# Single-residue changes in an antibody Fv modelled against an immunity protein 40 domain

The target was an immunity protein 40 domain-containing protein from Bacteroidales.

Target sequence (residues cited without a prefix): MEIEKAIKETGINRYYSLKDLYGYENDTFVFPKEEAIKIINFLREDFFPVTGLSLWILNGNDCKVGCAWWHCDEIENENPYSHLKRSCDTAIKYIEDITDDSQKDNFLWEIDFSRMKA

Starting Fv (heavy chain H:, light chain L:, each numbered sequentially): VH: QVQLVQSGAEVKKPGASVKVSCKASGYTFDDYAINWVRQATGQGLEWMGGMNLLLDTTGYAQKFQGRVTMTTNTAISTAYMELSSLRSEDTAVYYCVRHTLLRTPSGRRPFLDPWGQGTLVTVSS VL: QSVLTQPPSASGTPGQRVTISCSGSSSNLASSLVSWYQQLPGTAPKLLIYSNNNRLSGVPDRFSGSKSGTSASLAIGGLQSEDEADYYCAALEYTLNTWGVFGGGTRLTVL

Predicted structure:
Amino acid sequence: MEIEKAIKETGINRYYSLKDLYGYENDTFVFPKEEAIKIINFLREDFFPVTGLSLWILNGNDCKVGCAWWHCDEIENENPYSHLKRSCDTAIKYIEDITDDSQKDNFLWEIDFSRMKA
Amino acid sequence: QVQLVQSGAEVKKPGASVKVSCKASGYTFDDYAINWVRQATGQGLEWMGGMNLLLDTTGYAQKFQGRVTMTTNTAISTAYMELSSLRSEDTAVYYCVRHTLLRTPSGRRPFLDPWGQGTLVTVSS
Amino acid sequence: QSVLTQPPSASGTPGQRVTISCSGSSSNLASSLVSWYQQLPGTAPKLLIYSNNNRLSGVPDRFSGSKSGTSASLAIGGLQSEDEADYYCAALEYTLNTWGVFGGGTRLTVL
């Protein structure tokens, strides 16, 4: 639900539905580098820490999960706003570090996130 | 059925090199990472290095920098680990292991599975 | 330093609950995902627990994992003689997506 809101509010028009591509029962959306960063910035401002990233590789009409991942769980006793900032900032840095310009359109990012705890 | 099958045991003299092979089957070899882990007799597991074939990156543990080379032949879905300037303390079982992702309710999480059967390398004079 | 510390040995009698600890630092364990491996004599390690507390399909439910701060634990309830093995924790780090660090291992003896 919240990911569809993020897509709408950011106005991105380039993204892929894994349900549409592979018939997954749950909608999962994956985003190229620029669109993923826009989604993460929206999540930061709406108080949703980014808890995980997974890479998908687009090759023509075929899209396969890659062996590249990142996670950012809460650290015990961490201030929730600190986790929000750390998760979003390091998620963007990871996407930028992994995605060369030659791969910016073929590397698609699955973004896991949660509502910030009060 | 995902499998990693390694080359057979080797006996080497100090100063020599060894190259252990690891043939993969049951999955798309180029889409995953391969790690190499060794275990000396009666000792714990020690990560040596790994290759992420998807990202075309290679990383070596600092202890093995300069002595280890990890390569692949993607046409036959085979990874190789070569360790040079062998010493008696390099006597160990050498494992290859696939690094993969498993979907969970909380997202995709990494783990090391499957492991190859291991290759005993004995270094003695 | 990337070191995970485990007790070198542990023991129990059949039916008891045994825990094996794994201690690290804020740089290697607190921010990482922990896995646990069982190694029977003469065999390759076998994955039991991934992502701190998730049991791999086919692993008996008497095995459980937990993580708090810079520590992780493997618990084995209803101890059985076939549980006699070496147990290793591992912390997976994202820096290269291709590596991790292992604990030194704990030899569990079933008395």

All structures and effects on binding were computed, not measured.

## CDR-H3 and CDR-H2 contacts

The H:Arg103Gly change in CDR-H3 was predicted to hurt binding relative to the starting design. The arginine had formed a salt bridge with Glu110, on a strand of the target, whereas the glycine could not be placed with confidence. Loss of the charge pair, perhaps together with a more flexible loop, was the likely cause. The starting design remained the running best.

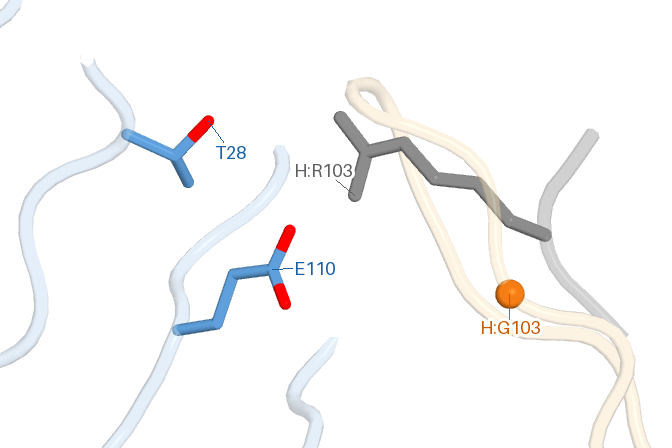
H:Arg103Gly near target Thr28 and Glu110, with the old side chain in gray, the new residue in orange and the target's residues in blue. Throughout, dashed lines are the polar contacts of just the one model drawn; the description keeps to bonds found in a majority of the models.

For H:Leu54Phe in CDR-H2, the computed consequence was a large gain in binding. The leucine had rested against target Leu55, Ile57 and Gly66. The phenylalanine kept these partners and also reached Lys64, Val65, Cys67 and Ala68, suggesting that a broad, flat ring suited this mostly nonpolar patch where strands meet a loop.

CDR-H3 contacts changed as well. H:Ser106 gained a backbone hydrogen bond to Thr51, H:Arg108 gained a hydrogen bond to Ser54, and H:Arg109 packed against His71. H:Arg108 lost its packing on Trp56, as did L:Leu33 on Trp69. This mutant became the running best.

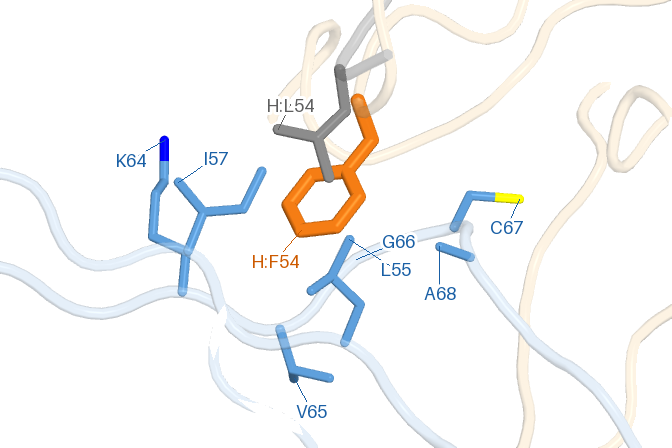
H:Leu54Phe with target Leu55, Ile57 and the stretch from Lys64 to Ala68.

Incorporating H:Asn52Asp, also in CDR-H2, was expected to reduce affinity sharply. Like the asparagine, the aspartate hydrogen-bonded to the backbone of Cys67, and it also packed against that residue. However, the backbone-to-backbone hydrogen bond between H:Asp31 and Cys67 disappeared, and H:Phe54 lost contact with target Leu55 and Val65. A negative charge, which is costly to shield from water, may have been poorly tolerated so close to the target's backbone. The change was discarded.

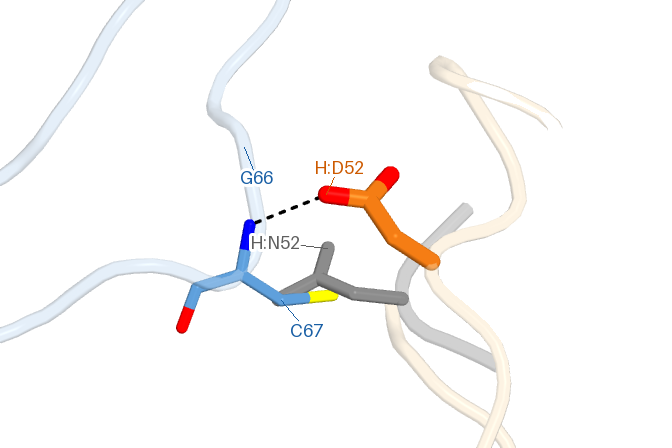
H:Asn52Asp beside target Gly66 and Cys67, with the old binder superimposed on the new pose.

The H:His99Leu change in CDR-H3 seemed to help, with better predicted binding than the running best. The histidine had packed against Cys67 and Trp69 and hydrogen-bonded to the latter. The leucine kept only the Cys67 contact, while H:Ser106 gained a backbone-to-backbone hydrogen bond with Gly52. The local contacts alone did not explain the improvement, although a nonpolar side chain may have been easier to bury beside the cysteine. This mutant, which also carried H:Phe54, became the running best.

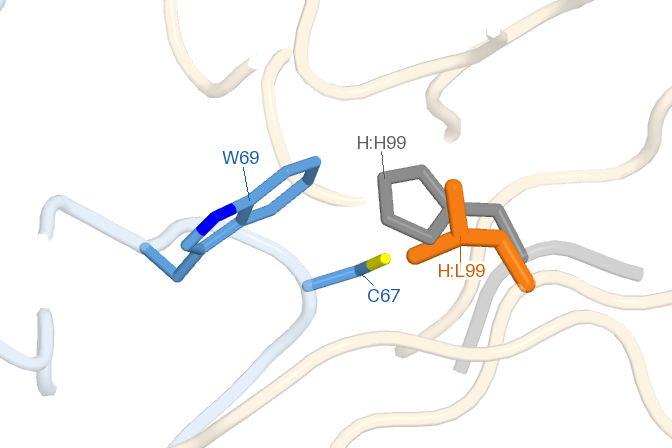
H:His99Leu with target Cys67 and Trp69.

For H:Leu55Val in CDR-H2, the modelled result was a large loss. The leucine had packed against Ala68 in the target's loop and Ile98 in a helix, but the valine made no stable contact. The binding pose shifted, both H:Asp31 and H:Asn52 lost their hydrogen bonds to Cys67, and H:Asp31 lost a salt bridge with Lys64. New contacts with Tyr22 and Tyr24 did not make up the difference. A side chain that branches next to the backbone probably could not reach the target as leucine did, and H:Leu55 was retained.

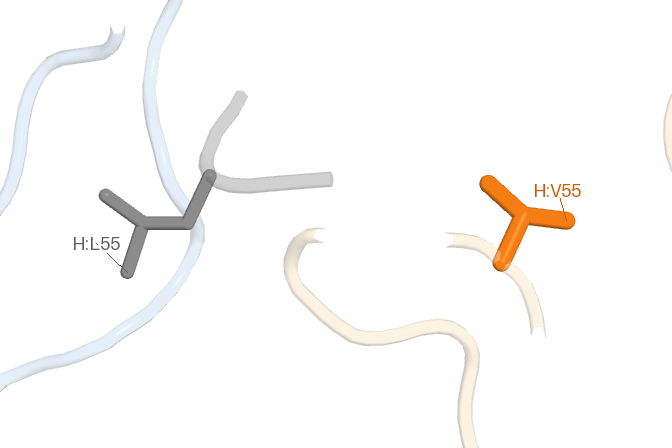
H:Leu55Val with the old binder superimposed on the new pose, and no target residue near enough to be drawn.

## CDR-H1 and the margins of the interface

Introducing H:Thr28Arg in CDR-H1 was predicted to lower affinity. The threonine had only grazed Lys64, whereas the arginine brought a positive charge close to that positively charged lysine. The hydrogen bond between H:Ser106 and Gly52 was also lost. Charge repulsion was the simplest interpretation, and the running best was unchanged.

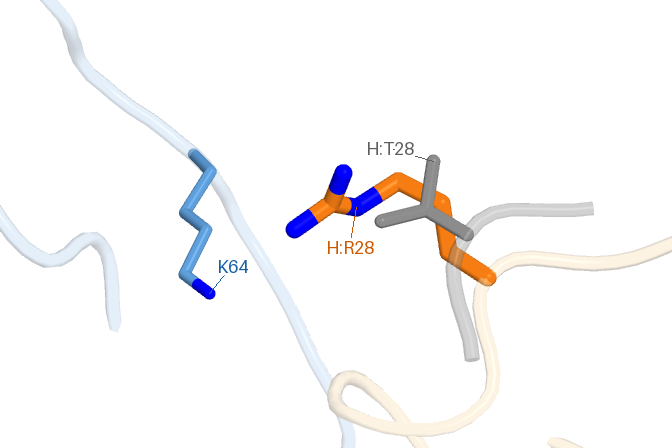
H:Thr28Arg next to target Lys64.

The H:Pro105Thr change in CDR-H3 made little difference to predicted binding. Proline and threonine each had only marginal contact with Asp112, so the position appeared to contribute little directly. The bond between H:Ser106 and Gly52 was again absent, which suggested that it was not essential. The change was not carried forward.

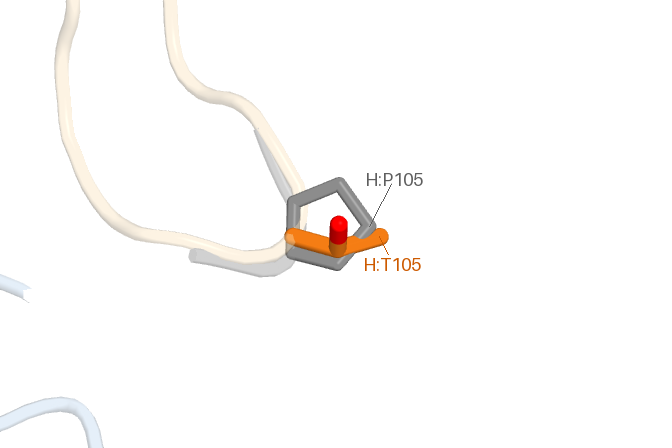
H:Pro105Thr, with no target residue close enough to be shown.

For H:Tyr32Arg in CDR-H1, the computed effect was a large loss of binding. Both side chains merely brushed Cys67, so direct contacts did not account for the result. Nearby, H:Asp31 lost its backbone bond to Cys67, and H:Phe54 came away from target Leu55 and Ala68. The tyrosine may have supported the surrounding binder loops in a way that a flexible, charged residue could not, and it was kept.

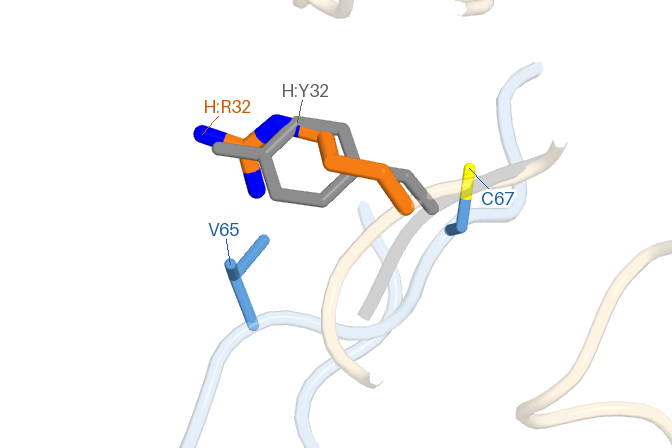
H:Tyr32Arg with target Val65 and Cys67.

## The surface around Ser54, Ala68 and Trp69

Incorporating H:Arg108Lys in CDR-H3 was expected to weaken binding substantially. The arginine had hydrogen-bonded to Ser54, packed against Ser54 and Val65, and formed a salt bridge with Glu110. The lysine kept the packing, bonded to Ser54 through the backbone, and added hydrogen bonds to the backbone of target Leu55 and Gly66, but it lost the salt bridge. The H:Asp31 bond to Cys67 and part of the H:Phe54 packing also went.

Positive charge alone was therefore insufficient. Arginine's longer reach and broad guanidinium group probably allowed it to engage Ser54 and Glu110 together, and it stayed in the running best.

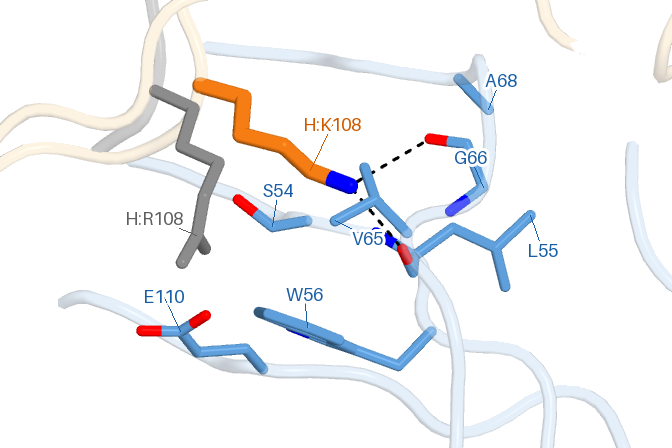
H:Arg108Lys among target residues including Ser54, Leu55, Val65, Gly66 and Glu110.

The H:Leu55Ile change in CDR-H2 hurt badly in the prediction. Leucine's packing on Ala68 and Ile98 gave way to glancing contacts with target Leu55, Gly66, Ala68 and Phe107. As with valine, H:Asp31 lost its links to Lys64 and Cys67 and bonded to Tyr22 instead. Because isoleucine matches leucine in size but branches like valine, the two mutants pointed to shape, beyond hydrophobicity, as the requirement here. The change was rejected.

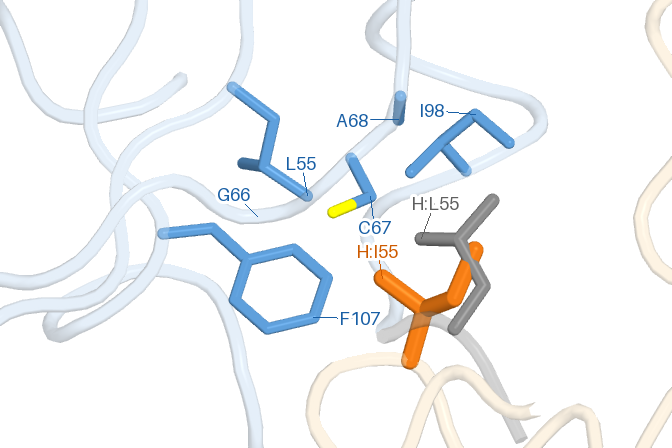
H:Leu55Ile with target residues including Leu55, Gly66, Ala68, Ile98 and Phe107.

For H:Pro110Tyr in CDR-H3, the modelled consequence was a large loss. The proline had packed against Trp69, and the tyrosine contacted both Trp69 and His71. However, the pose moved, H:Phe54 left Val65 and Ala68 and picked up Phe107, and the H:Asp31 bond to Cys67 broke. The bulkier ring may have displaced the binder, or the loop may have depended on proline's rigidity. The proline was retained.

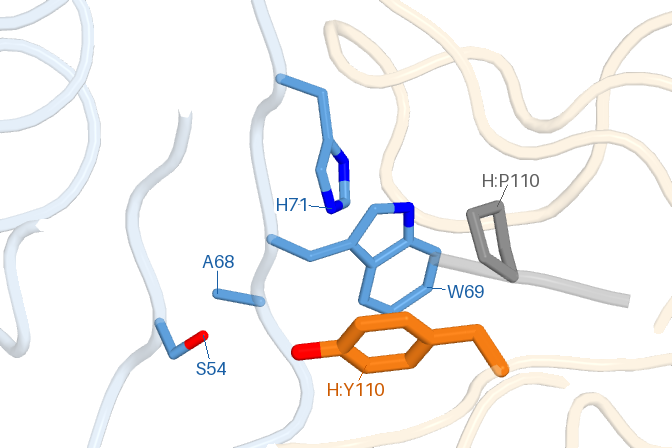
H:Pro110Tyr with target Ser54, Ala68, Trp69 and His71.

## The Cys67 loop and the acidic residues

Introducing H:Phe54Ile in CDR-H2 was predicted to reduce affinity greatly. The isoleucine still packed against Ile57, Gly66 and Cys67 but no longer reached target Leu55, Val65 or Ala68. The backbone bonds from H:Asp31 to Cys67 and from H:Ser106 to Thr51 and Gly52 were also lost. Both leucine and isoleucine thus seemed too small to cover the patch that the aromatic ring spanned, and H:Phe54 was kept.

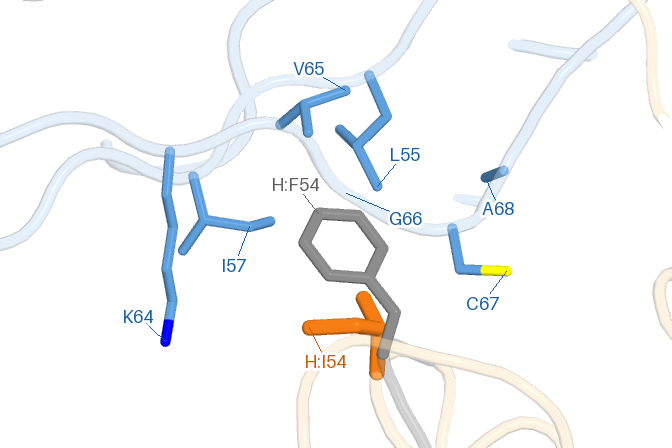
H:Phe54Ile with target Leu55, Ile57 and residues Lys64 through Ala68.

The H:Asn52Glu change in CDR-H2 severely impaired computed binding. The glutamate preserved the hydrogen bond to the Cys67 backbone and added packing there, but the binder settled into a different pose. H:Asp31 lost both Lys64 and Cys67, and H:Phe54 lost target Leu55 while gaining Asn59. Acidic side chains of either length had now fared poorly despite keeping the local bond, which suggested a preference for the neutral amide. The running best was unchanged.

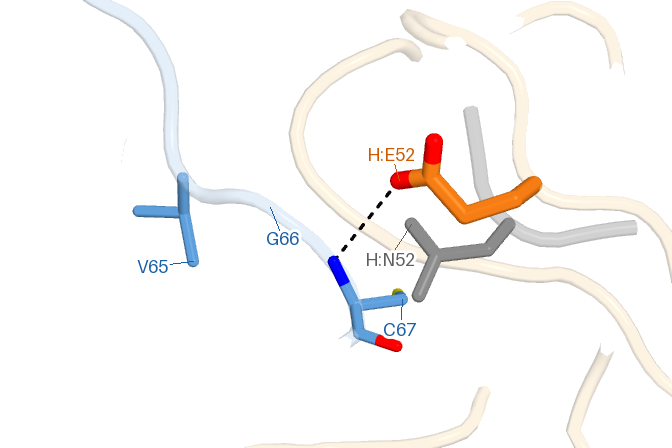
H:Asn52Glu near target Val65, Gly66 and Cys67, with the old binder overlaid on the new pose.

For H:Arg108Tyr in CDR-H3, the predicted outcome was a large loss. The tyrosine packed against Ser54, target Leu55 and Val65 and made a backbone hydrogen bond to Ser54, but it could not replace the salt bridge with Glu110. As with lysine, the H:Asp31 bond to Cys67 was lost, along with H:Phe54 packing on Val65 and Ala68. Neither an amine nor an aromatic ring appeared able to reproduce arginine's combination of contacts, so the change was discarded.

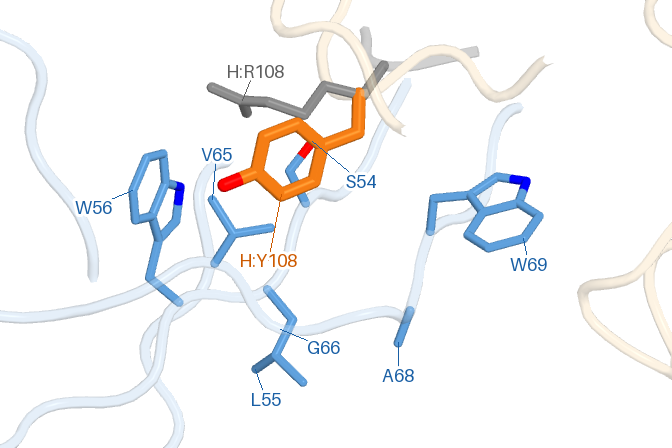
H:Arg108Tyr among target residues including Ser54, Leu55, Trp56 and Val65.

Incorporating H:Arg109Asn in CDR-H3 was expected to lower affinity steeply. The arginine had formed a salt bridge with Asp73, whereas the shorter, neutral asparagine found no lasting partner. The pose shifted, breaking the salt bridge between H:Arg103 and Asp112 and the H:Asp31 bond to Cys67. The Asp73 pairing probably helped to position CDR-H3, and the arginine was kept.

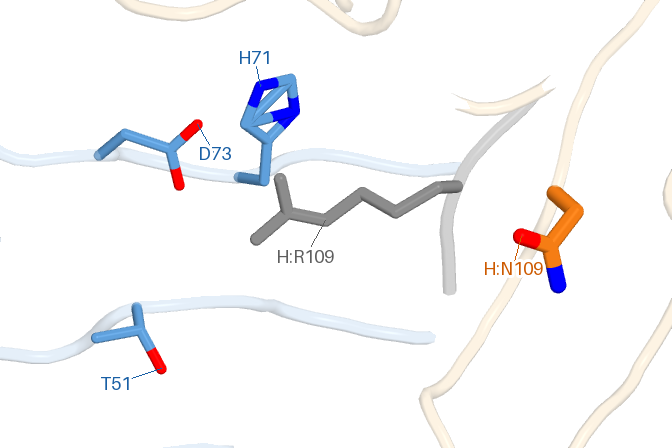
H:Arg109Asn with target Thr51, His71 and Asp73.

## The resulting design

The best design overall was H:Leu54Phe+H:His99Leu. It was predicted to bind far better than the starting Fv, and its interface was modelled with confidence.

Final sequences: VH: QVQLVQSGAEVKKPGASVKVSCKASGYTFDDYAINWVRQATGQGLEWMGGMNLFLDTTGYAQKFQGRVTMTTNTAISTAYMELSSLRSEDTAVYYCVRLTLLRTPSGRRPFLDPWGQGTLVTVSS VL: QSVLTQPPSASGTPGQRVTISCSGSSSNLASSLVSWYQQLPGTAPKLLIYSNNNRLSGVPDRFSGSKSGTSASLAIGGLQSEDEADYYCAALEYTLNTWGVFGGGTRLTVL

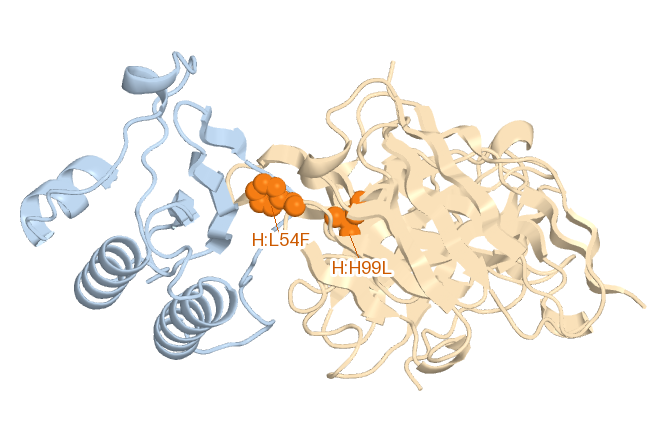
The whole final complex, with the target in pale blue, the binder in pale orange and the side chains that differ from the start as orange spheres.

## What the predictions favored

Around the target's Cys67 loop, the predictions favored closely fitted nonpolar side chains. These were an aromatic ring at H:54 spanning target Leu55, Ile57 and Val65 through Ala68, leucine at H:55 against Ala68 and Ile98, and leucine rather than histidine at H:99. H:Asn52 and the backbone of H:Asp31 hydrogen-bonded to Cys67. The H:Asp31 bond was missing in every mutant with a large predicted loss, although it may have been a sign of good seating rather than its cause.

Facing the target's acidic residues, the predictions favored arginine: H:103 for Glu110 and Asp112, H:108 for Glu110 and Ser54, and H:109 for Asp73. Trp69 was covered by H:Leu101, H:Pro110, L:Leu92 and L:Tyr94, though of these only H:Pro110 was varied. H:105 tolerated threonine without benefit.

The predictions argued against acids at H:52, smaller aliphatic residues at H:54, β-branched residues at H:55, and arginine at H:32 or beside Lys64 at H:28. They also disfavored tyrosine at H:110 and every tested replacement of these CDR-H3 arginines, even lysine at H:108.